Mutating a minibinder against a Fibrobacter DeoR-like helix-turn-helix protein

The binder covered a two-part surface on its target, a DeoR-like helix-turn-helix domain-containing protein from Fibrobacter. One part was a largely hydrophobic loop near the N-terminus, and the other a helical face rich in lysine, arginine and glutamine. The structures and outcomes described here were all computed, not measured.

Target sequence: MAKKRSENVPINVLINVPIKDRQKKIIAAISKDAYASAQKLAEKFGVTEKTIRRDLQLLKQQNIITRVGANKNGYWKVN

Starting binder, 72 residues: SYAEAYNIVKGLVYAYLVPGDDEAIAYVDKYFDSLRDIFRNYEIGDNTRETLIDIFRDLDTKRSKELLKLLQ

This is the structural model for those sequences.
Amino acid sequence: MAKKRSENVPINVLINVPIKDRQKKIIAAISKDAYASAQKLAEKFGVTEKTIRRDLQLLKQQNIITRVGANKNGYWKVN
Amino acid sequence: SYAEAYNIVKGLVYAYLVPGDDEAIAYVDKYFDSLRDIFRNYEIGDNTRETLIDIFRDLDTKRSKELLKLLQ
Repeated sequence: MAKKRSENVPINVLINVPIKDRQKKIIAAISKDAYASAQKLAEKFGVTEKTIRRDLQLLKQQNIITRVGANKNGYWKVN
Repeated sequence: SYAEAYNIVKGLVYAYLVPGDDEAIAYVDKYFDSLRDIFRNYEIGDNTRETLIDIFRDLDTKRSKELLKLLQ
């Protein structure tokens, strides 16, 4: 199907959900140690590394934190 | 419609970020045809496009890979 010119704005979805207690503690932890790895945070909070990566992505999506620098060698900035 | 497309895309992002992988995979399976049609017929904004690409790469299922190709 040929693509038509669109009069609609591009789809940009917004996620705005309440911050969980673990996520608040993650913000505090990265404020104290901006270079804390997802692995270190997972050990600290007793969850999987994937759970931490998802928490960080949610906080980033809500513009609460920003990733600065390279993916593995960067750090988190609390906005 | 745009509103329906918006809500379907939002539902995927929510399913991934809040309940997690299993819910996102189920969502992709349930709404696969809709998501495919949306990505073919609507412009996805840069921020949402980046998020969806990351999601589909992480899920790494056959259907997620198919949808990923439409965004790249």

The binder's first helix spanned the target loop from Val9 to Val17 and reached the helical face, Lys50 to Gln61. A binder loop paired its backbone with target Ile11, and the third helix touched both parts of the site. Each variant was made from, and compared with, the best design so far, called the working design.

1. Thr48His+Asp54Lys changed the binder's third helix, where Thr48 hydrogen-bonded to the backbone of target Val13 and Asp54 grazed target Gln57. The predicted consequence was greatly weakened binding. The binder could no longer be placed reliably, and the starting sequence remained the working design. Histidine may have crowded the target loop, or lysine may have been repelled by the basic helical face.

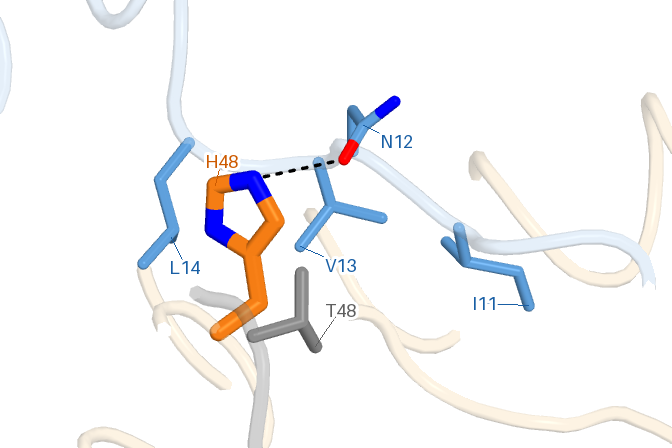
Thr48His beside target Ile11, Asn12, Val13 and Leu14, with the old side chain gray, the new one orange and the target's residues blue. These views use one predicted model apiece and draw its polar contacts as dashes; some don't hold up in repeat predictions, and the text doesn't count them.

2. Glu43Asp+Asn47Ser shortened two side chains. Glu43, in the binder loop, rested on target Pro10 and paired backbones with Ile11, while Asn47, in the third helix, skimmed target Asn12. With these mutations, the prediction was that the binder may well bind more avidly, and the variant became the working design. Asp43 kept the same contacts, Ser47 only brushed target Asn12 and Lys60, and binder Val13 lost touch with target Val13. The contacts did not explain the gain.

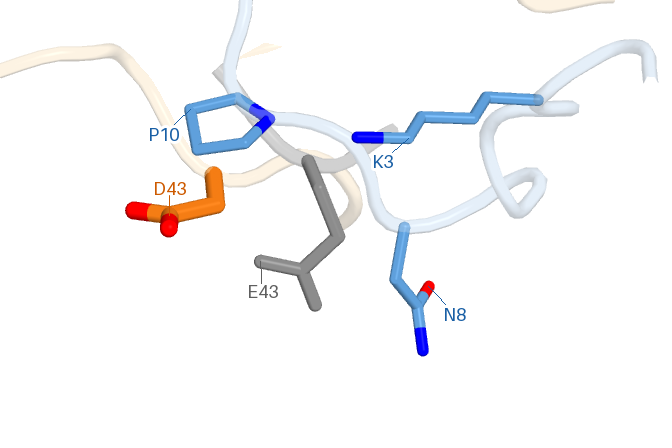
Glu43Asp with target Lys3, Asn8 and Pro10.

3. Val13Arg+Asp58Glu replaced a first-helix valine lying against target Ile15 and Gln61, and a third-helix aspartate salt-bridged to target Lys50. Modeling suggested that the pair loosened binding greatly. No dependable complex emerged, and the variant was dropped. Placing a long, charged arginine against the hydrophobic loop seemed the likelier cause, since glutamate preserved the charge at position 58.

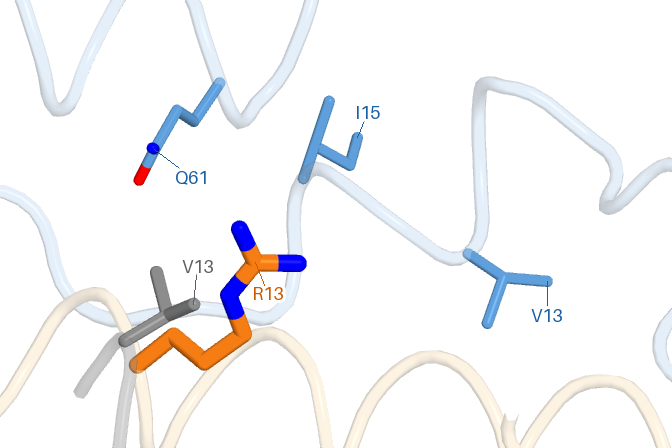
Binder mutation Val13Arg with target Val13, Ile15 and Gln61.

4. Lys10Trp+Val13Tyr put aromatic rings on the first helix. Lys10 had lain across target Val13 and Ile15, and binder Val13 against target Ile15 and Gln61. For this pair, predicted binding got worse, and neither mutation was kept. Trp10 retained its packing and hydrogen-bonded to the backbone of target Leu14, and Tyr13 bonded to target Gln61. However, binder Val9 left target Ile11 and binder Thr51 lost its bond to target Gln57, suggesting that the rings fitted at their neighbors' expense.

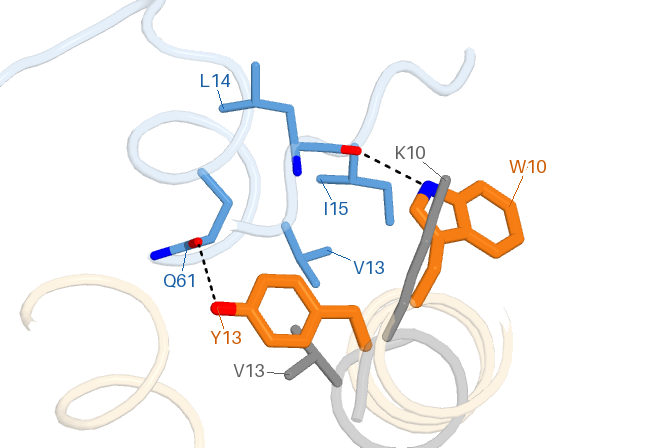
Lys10Trp+Val13Tyr against target Val13, Leu14, Ile15 and Gln61.

5. Asp46Tyr+Ser47Tyr altered the start of the third helix, where both residues lightly touched target Asn12 and Ser47 also approached target Lys60. The computed consequence was weakened binding, so the working design stood. Both tyrosines made only glancing contacts, and despite some gains elsewhere, binder Tyr16 stopped packing against target Arg54. The rings probably found no pocket at this edge of the interface.

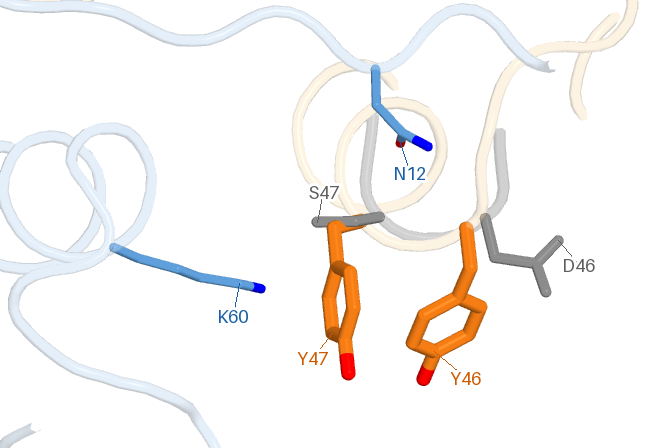
Asp46Tyr+Ser47Tyr near target Asn12 and Lys60.

6. Tyr6Glu+Lys10Arg changed first-helix residues that both covered target Val13, with Lys10 also reaching target Ile15. With them, the binder was expected to bind about as before, and the working design was retained. Glu6 scarcely met the target, and Arg10 kept only the contact with target Val13. New packing, of binder Val13 against target Val13 and binder Thr51 against target Gln61, may have offset the losses.

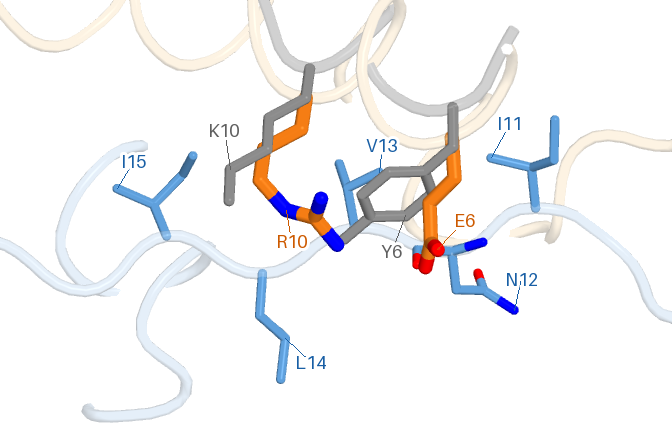
Tyr6Glu+Lys10Arg along target residues Ile11 to Ile15.

7. Val18Glu+Gly45Ala replaced a first-helix valine that had no stable target contact and a loop glycine whose backbone paired with target Ile11. The modeled complex suggested much looser binding, and the variant was set aside. Glu18 found no partner, while Ala45 kept the pairing and touched target Asn12. The third helix gained hydrogen bonds, but the first lost contacts with target Ile15, Arg54 and Gln61. Either the added methyl group or the new charge may have unsettled that helix.

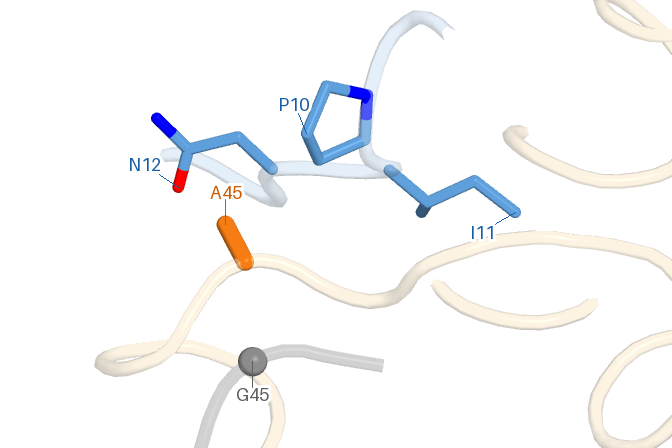
Gly45Ala beside target Pro10, Ile11 and Asn12.

8. Pro19Glu+Thr48Asp introduced two acids. Pro19, at the end of the first helix, had no lasting contact, whereas Thr48 leaned on target Val13 and bonded to its backbone. Here predicted binding got better, and both mutations entered the working design. Asp48 kept the backbone bond, lay against target Asn12 and hydrogen-bonded to target Gln61, while binder Lys10 gained a bond to the backbone of target Leu14. The carboxylate plausibly helped by linking the target's loop and helix, although Glu19, itself without a steady partner, could have contributed indirectly.

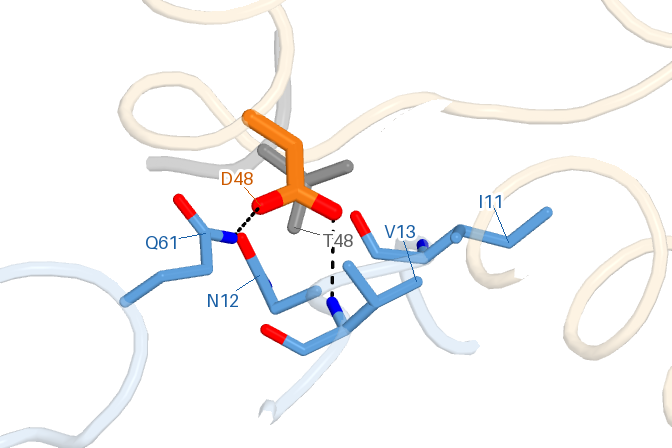
Thr48Asp with target Ile11, Asn12, Val13 and Gln61.

9. Tyr16Arg+Asp48Pro replaced that linking aspartate and a first-helix tyrosine that lay against and hydrogen-bonded to target Arg54. The predicted consequence was much weaker binding, and the variant was discarded. Arg16 sat near the like charges of target Lys50 and Arg54, Pro48 kept only the packing against target Asn12, and binder Asp58 lost its salt bridge to target Lys50. Repulsion and lost hydrogen bonds probably both mattered.

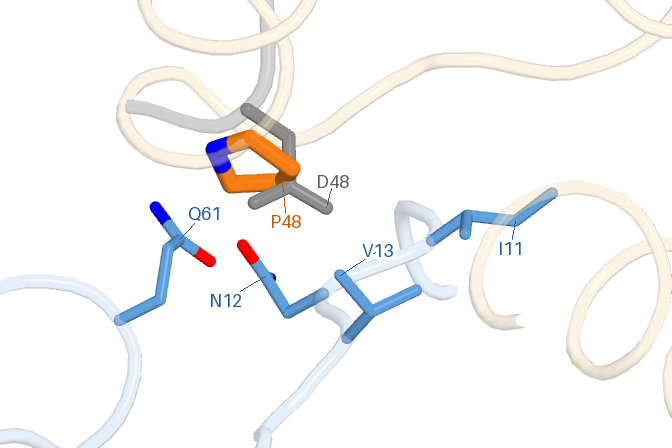
Asp48Pro with target Ile11, Asn12, Val13 and Gln61.

10. Asp43Glu+Asp48Thr restored two starting residues. Asp43 had contacted target Pro10 and Ile11, and Asp48 target Asn12, Val13 and Gln61. With the reversions, the binder was predicted to bind less avidly, so both aspartates stayed. Glu43 made the same contacts, but Thr48 engaged only target Val13, and the binder lost hydrogen bonds to target Leu14, Arg54 and Gln57. This was consistent with a benefit from Asp48, without isolating it.

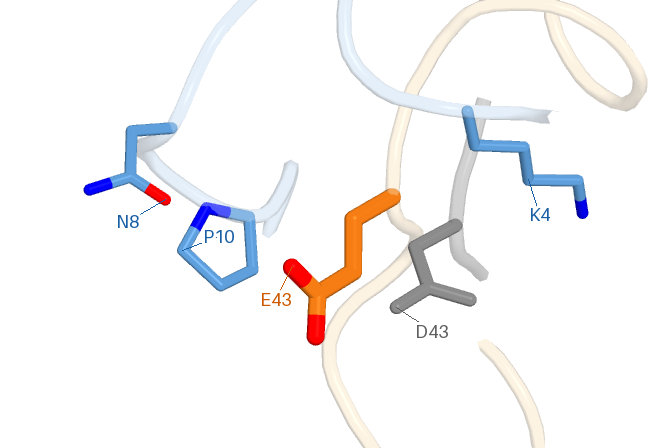
Asp43Glu with target Lys4, Asn8 and Pro10.

11. Leu17Asp+Asp21Trp changed residues facing the target helix. Leu17, in the first helix, nestled among target Gln57, Leu58 and Gln61, and Asp21, in the second, formed salt bridges with target Lys50 and Arg54. Modeling pointed to far looser binding, and the working design was unchanged. The variant had no trustworthy placement, perhaps because it put a charge in a packed site while removing an acid from a basic one.

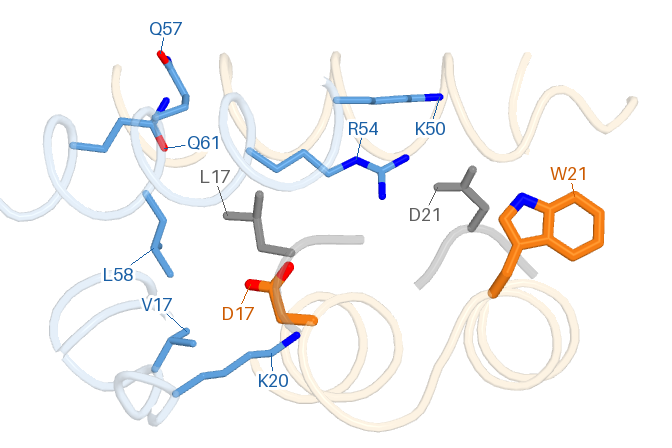
Leu17Asp+Asp21Trp with target residues including Lys50, Arg54, Gln57, Leu58 and Gln61.

12. Thr51Leu+Asp54Asn altered the third helix. Thr51 touched target Gln57 and hydrogen-bonded to it and to Gln61, while binder Asp54 had no consistent contact. For this variant, computed binding improved, and it became the working design. Leu51 lay against target Gln57 without those bonds. Elsewhere, binder Val18 reached target Leu58 and binder Ser47 bonded to target Lys60. Leucine, which favors helices, may have seated the binder better, but its effect could not be separated from that of Asn54.

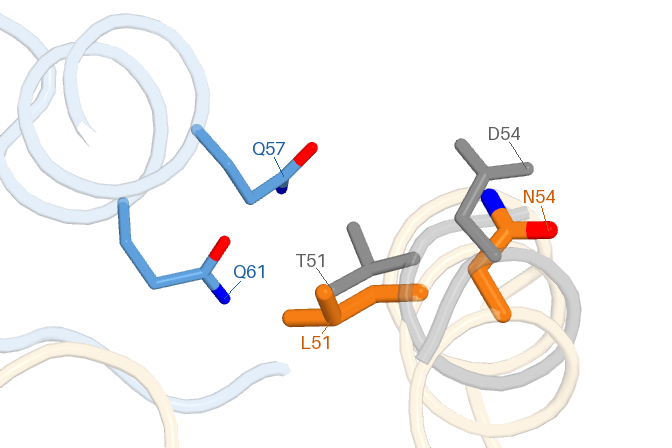
Thr51Leu+Asp54Asn beside target Gln57 and Gln61.

13. Ile38Arg+Asp48Pro replaced a second-helix isoleucine that grazed target Ile11 and the aspartate bonded to target Val13 and Gln61. The modeled consequence was severely weakened binding. No reliable complex was obtained, and the variant was abandoned. Proline could not supply the aspartate's side-chain hydrogen bonds, a likely cost, and arginine may also have disturbed the binder's own packing.

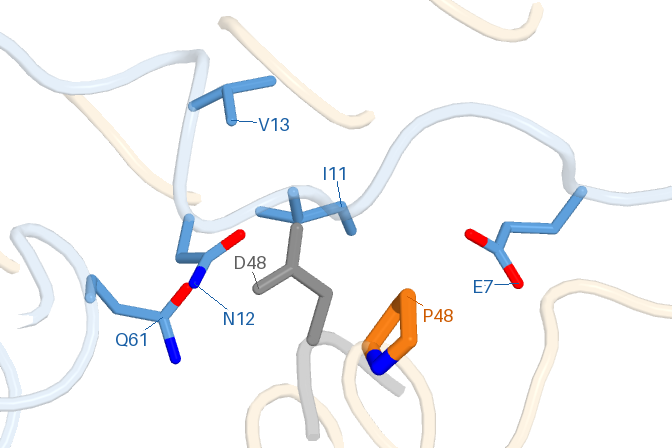
Asp48Pro with target Glu7, Ile11, Asn12, Val13 and Gln61.

14. Gly45Ala+Asp48Thr changed the glycine paired with target Ile11 and the aspartate spanning target Asn12, Val13 and Gln61. With these, the binder was expected to bind less avidly, and neither was adopted. Ala45 and Thr48 preserved the backbone bonds and both contacted target Asn12, but the link to Gln61 disappeared. The first helix also lost contacts with target Leu14, Arg54 and Leu58. Extra contact around target Asn12 apparently did not compensate.

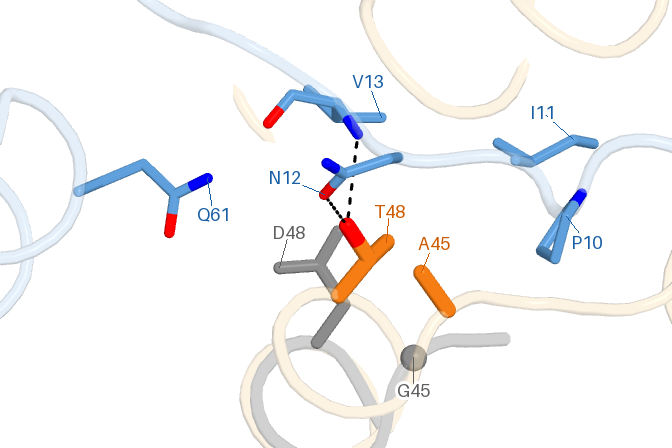
Gly45Ala+Asp48Thr with target Pro10, Ile11, Asn12, Val13 and Gln61.

15. Asp43Glu+Asp48Thr was tried again, now alongside Leu51 and Asn54. Asp43 still met target Pro10 and Ile11, and Asp48 target Asn12, Val13 and Gln61. The modeled complex suggested much looser binding, and the aspartates remained. Glu43 again matched the old contacts, while Thr48 missed target Gln61. The same first-helix contacts vanished as in variant 14, which implicated the threonine they shared.

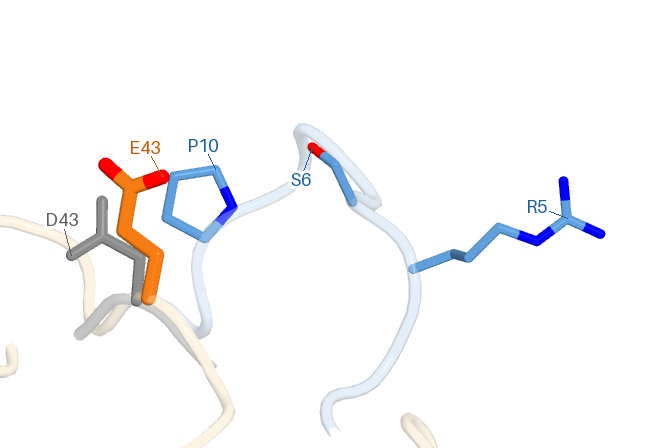
Asp43Glu with target Arg5, Ser6 and Pro10.

16. Val18Ala+Asp43Leu trimmed a valine now resting on target Val17 and Leu58, and replaced the loop aspartate next to target Pro10 and Ile11. In this case predicted binding got far worse, and the variant was rejected. Ala18 only brushed target Lys20 and Leu58, Leu43 kept the existing contacts, and hydrogen bonds to target Leu14 and Lys60 were lost. Reduced hydrophobic packing was one plausible cause, and removing an acid near the target's basic N-terminus was another.

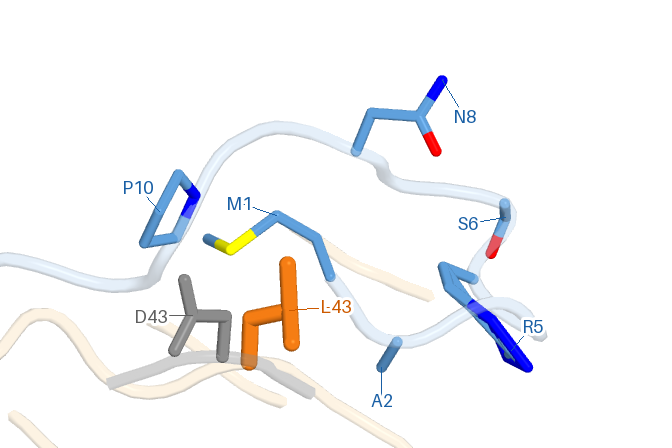
Asp43Leu with target residues including Arg5, Ser6, Asn8 and Pro10.

17. Tyr16Ala+Leu51Phe removed the ring lying against target Arg54 and enlarged the residue touching target Gln57. The predicted consequence was roughly preserved binding, and the working design stood. Ala16 kept only its backbone bond to target Arg54, while Phe51 reached target Leu14, Arg54 and Gln57. The binder shifted, giving up bonds to the backbone of target Leu14 and forming others to Asn16 and Gln61. The new ring may have compensated for the missing one.

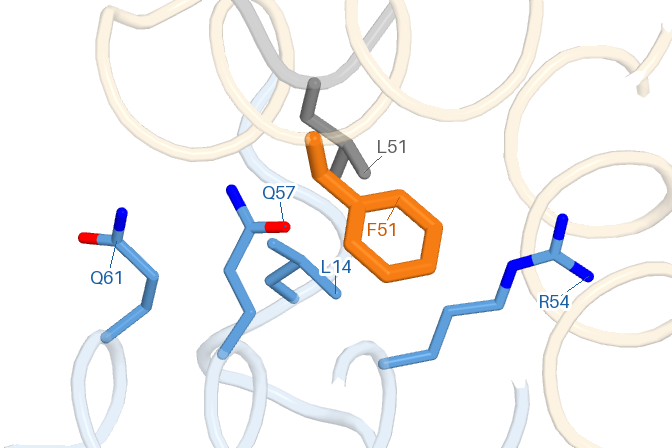
Leu51Phe with target Leu14, Arg54, Gln57 and Gln61.

18. Tyr2Arg+Leu51Ile changed the leucine against target Gln57 and a first-helix tyrosine that covered target Val9 and Ile11 and bonded to the Pro10 backbone. With this pair, the binder was predicted to bind far less avidly, and it was not kept. Arg2 touched target Val9 and bonded to the loop backbone but no longer covered Ile11. Ile51 still met target Gln57, yet binder Val18 and Ser47 lost target Leu58 and Lys60, respectively. A new salt bridge from binder Glu50 to target Lys60 apparently could not make up for these losses.

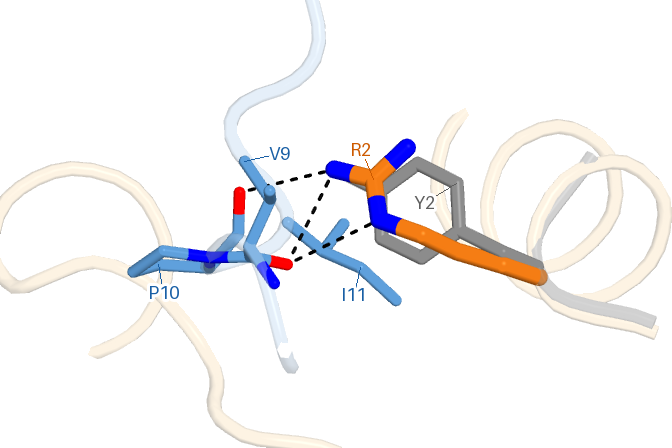
Tyr2Arg beside target Val9, Pro10 and Ile11.

19. Leu17Phe+Asp58Asn enlarged the leucine among target Gln57, Leu58 and Gln61, and neutralized the aspartate salt-bridged to target Lys50 and Arg54. The modeled complex suggested greatly loosened binding, and the variant was dropped. Asn58 had no stable contact, and Phe17 exchanged target Gln61 for Arg54 and Gln23. Binder Tyr6 and Lys10 moved their hydrogen bonds from target Leu14 to Asn16. Lost charge pairing and a displaced first helix could each have contributed.

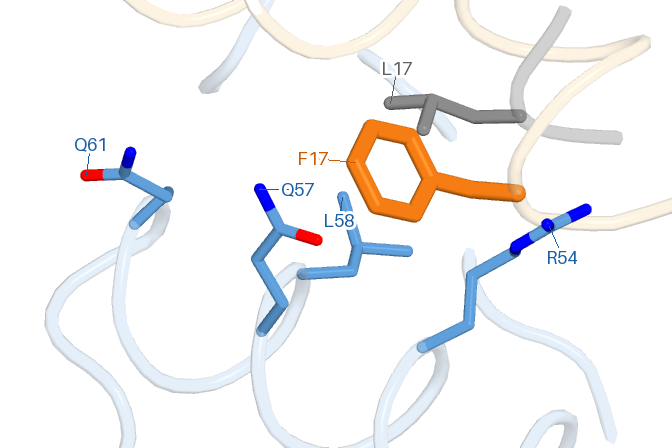
Leu17Phe with target Arg54, Gln57, Leu58 and Gln61.

The best design overall was variant 12, which carried Pro19Glu+Glu43Asp+Asn47Ser+Thr48Asp+Thr51Leu+Asp54Asn. Its interface was modeled with confidence, and its predicted binding was far better than that of the starting binder.

Final sequence: SYAEAYNIVKGLVYAYLVEGDDEAIAYVDKYFDSLRDIFRNYDIGDSDRELLINIFRDLDTKRSKELLKLLQ

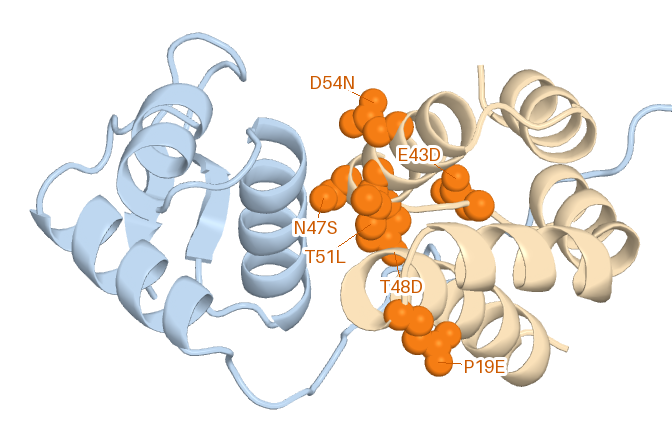
The whole final complex, with the target pale blue, the binder pale orange and the side chains that differ from the start shown as orange spheres.

Along the target loop, the predictions favored hydrophobic cover combined with backbone hydrogen bonds. Binder Tyr2, Tyr6, Val9, Lys10, Val13, Tyr14, Tyr42 and Ile44 supplied the cover, while Asp43 and Gly45 paired with target Ile11. At binder position 48 they favored aspartate, which joined that loop to target Gln61. Against the target helix, they favored medium-sized aliphatic side chains at binder positions 17, 18 and 51, a small polar residue at 47 near target Lys60, and acids at 21 and 58 facing target Lys50 and Arg54.

Because mutations came in pairs, these preferences remained inferences, and binder positions 6, 10, 16 and 51 tolerated some paired changes. The predictions disfavored variants that put charge at hydrophobic positions 2, 13, 17 or 18, placed arginine at 16 beside the basic patch, or removed the acid at 21, 43, 48 or 58. They also ran against alanine in place of Gly45 and against aromatic bulk at 10 and 13, at 17, or at 46 and 47.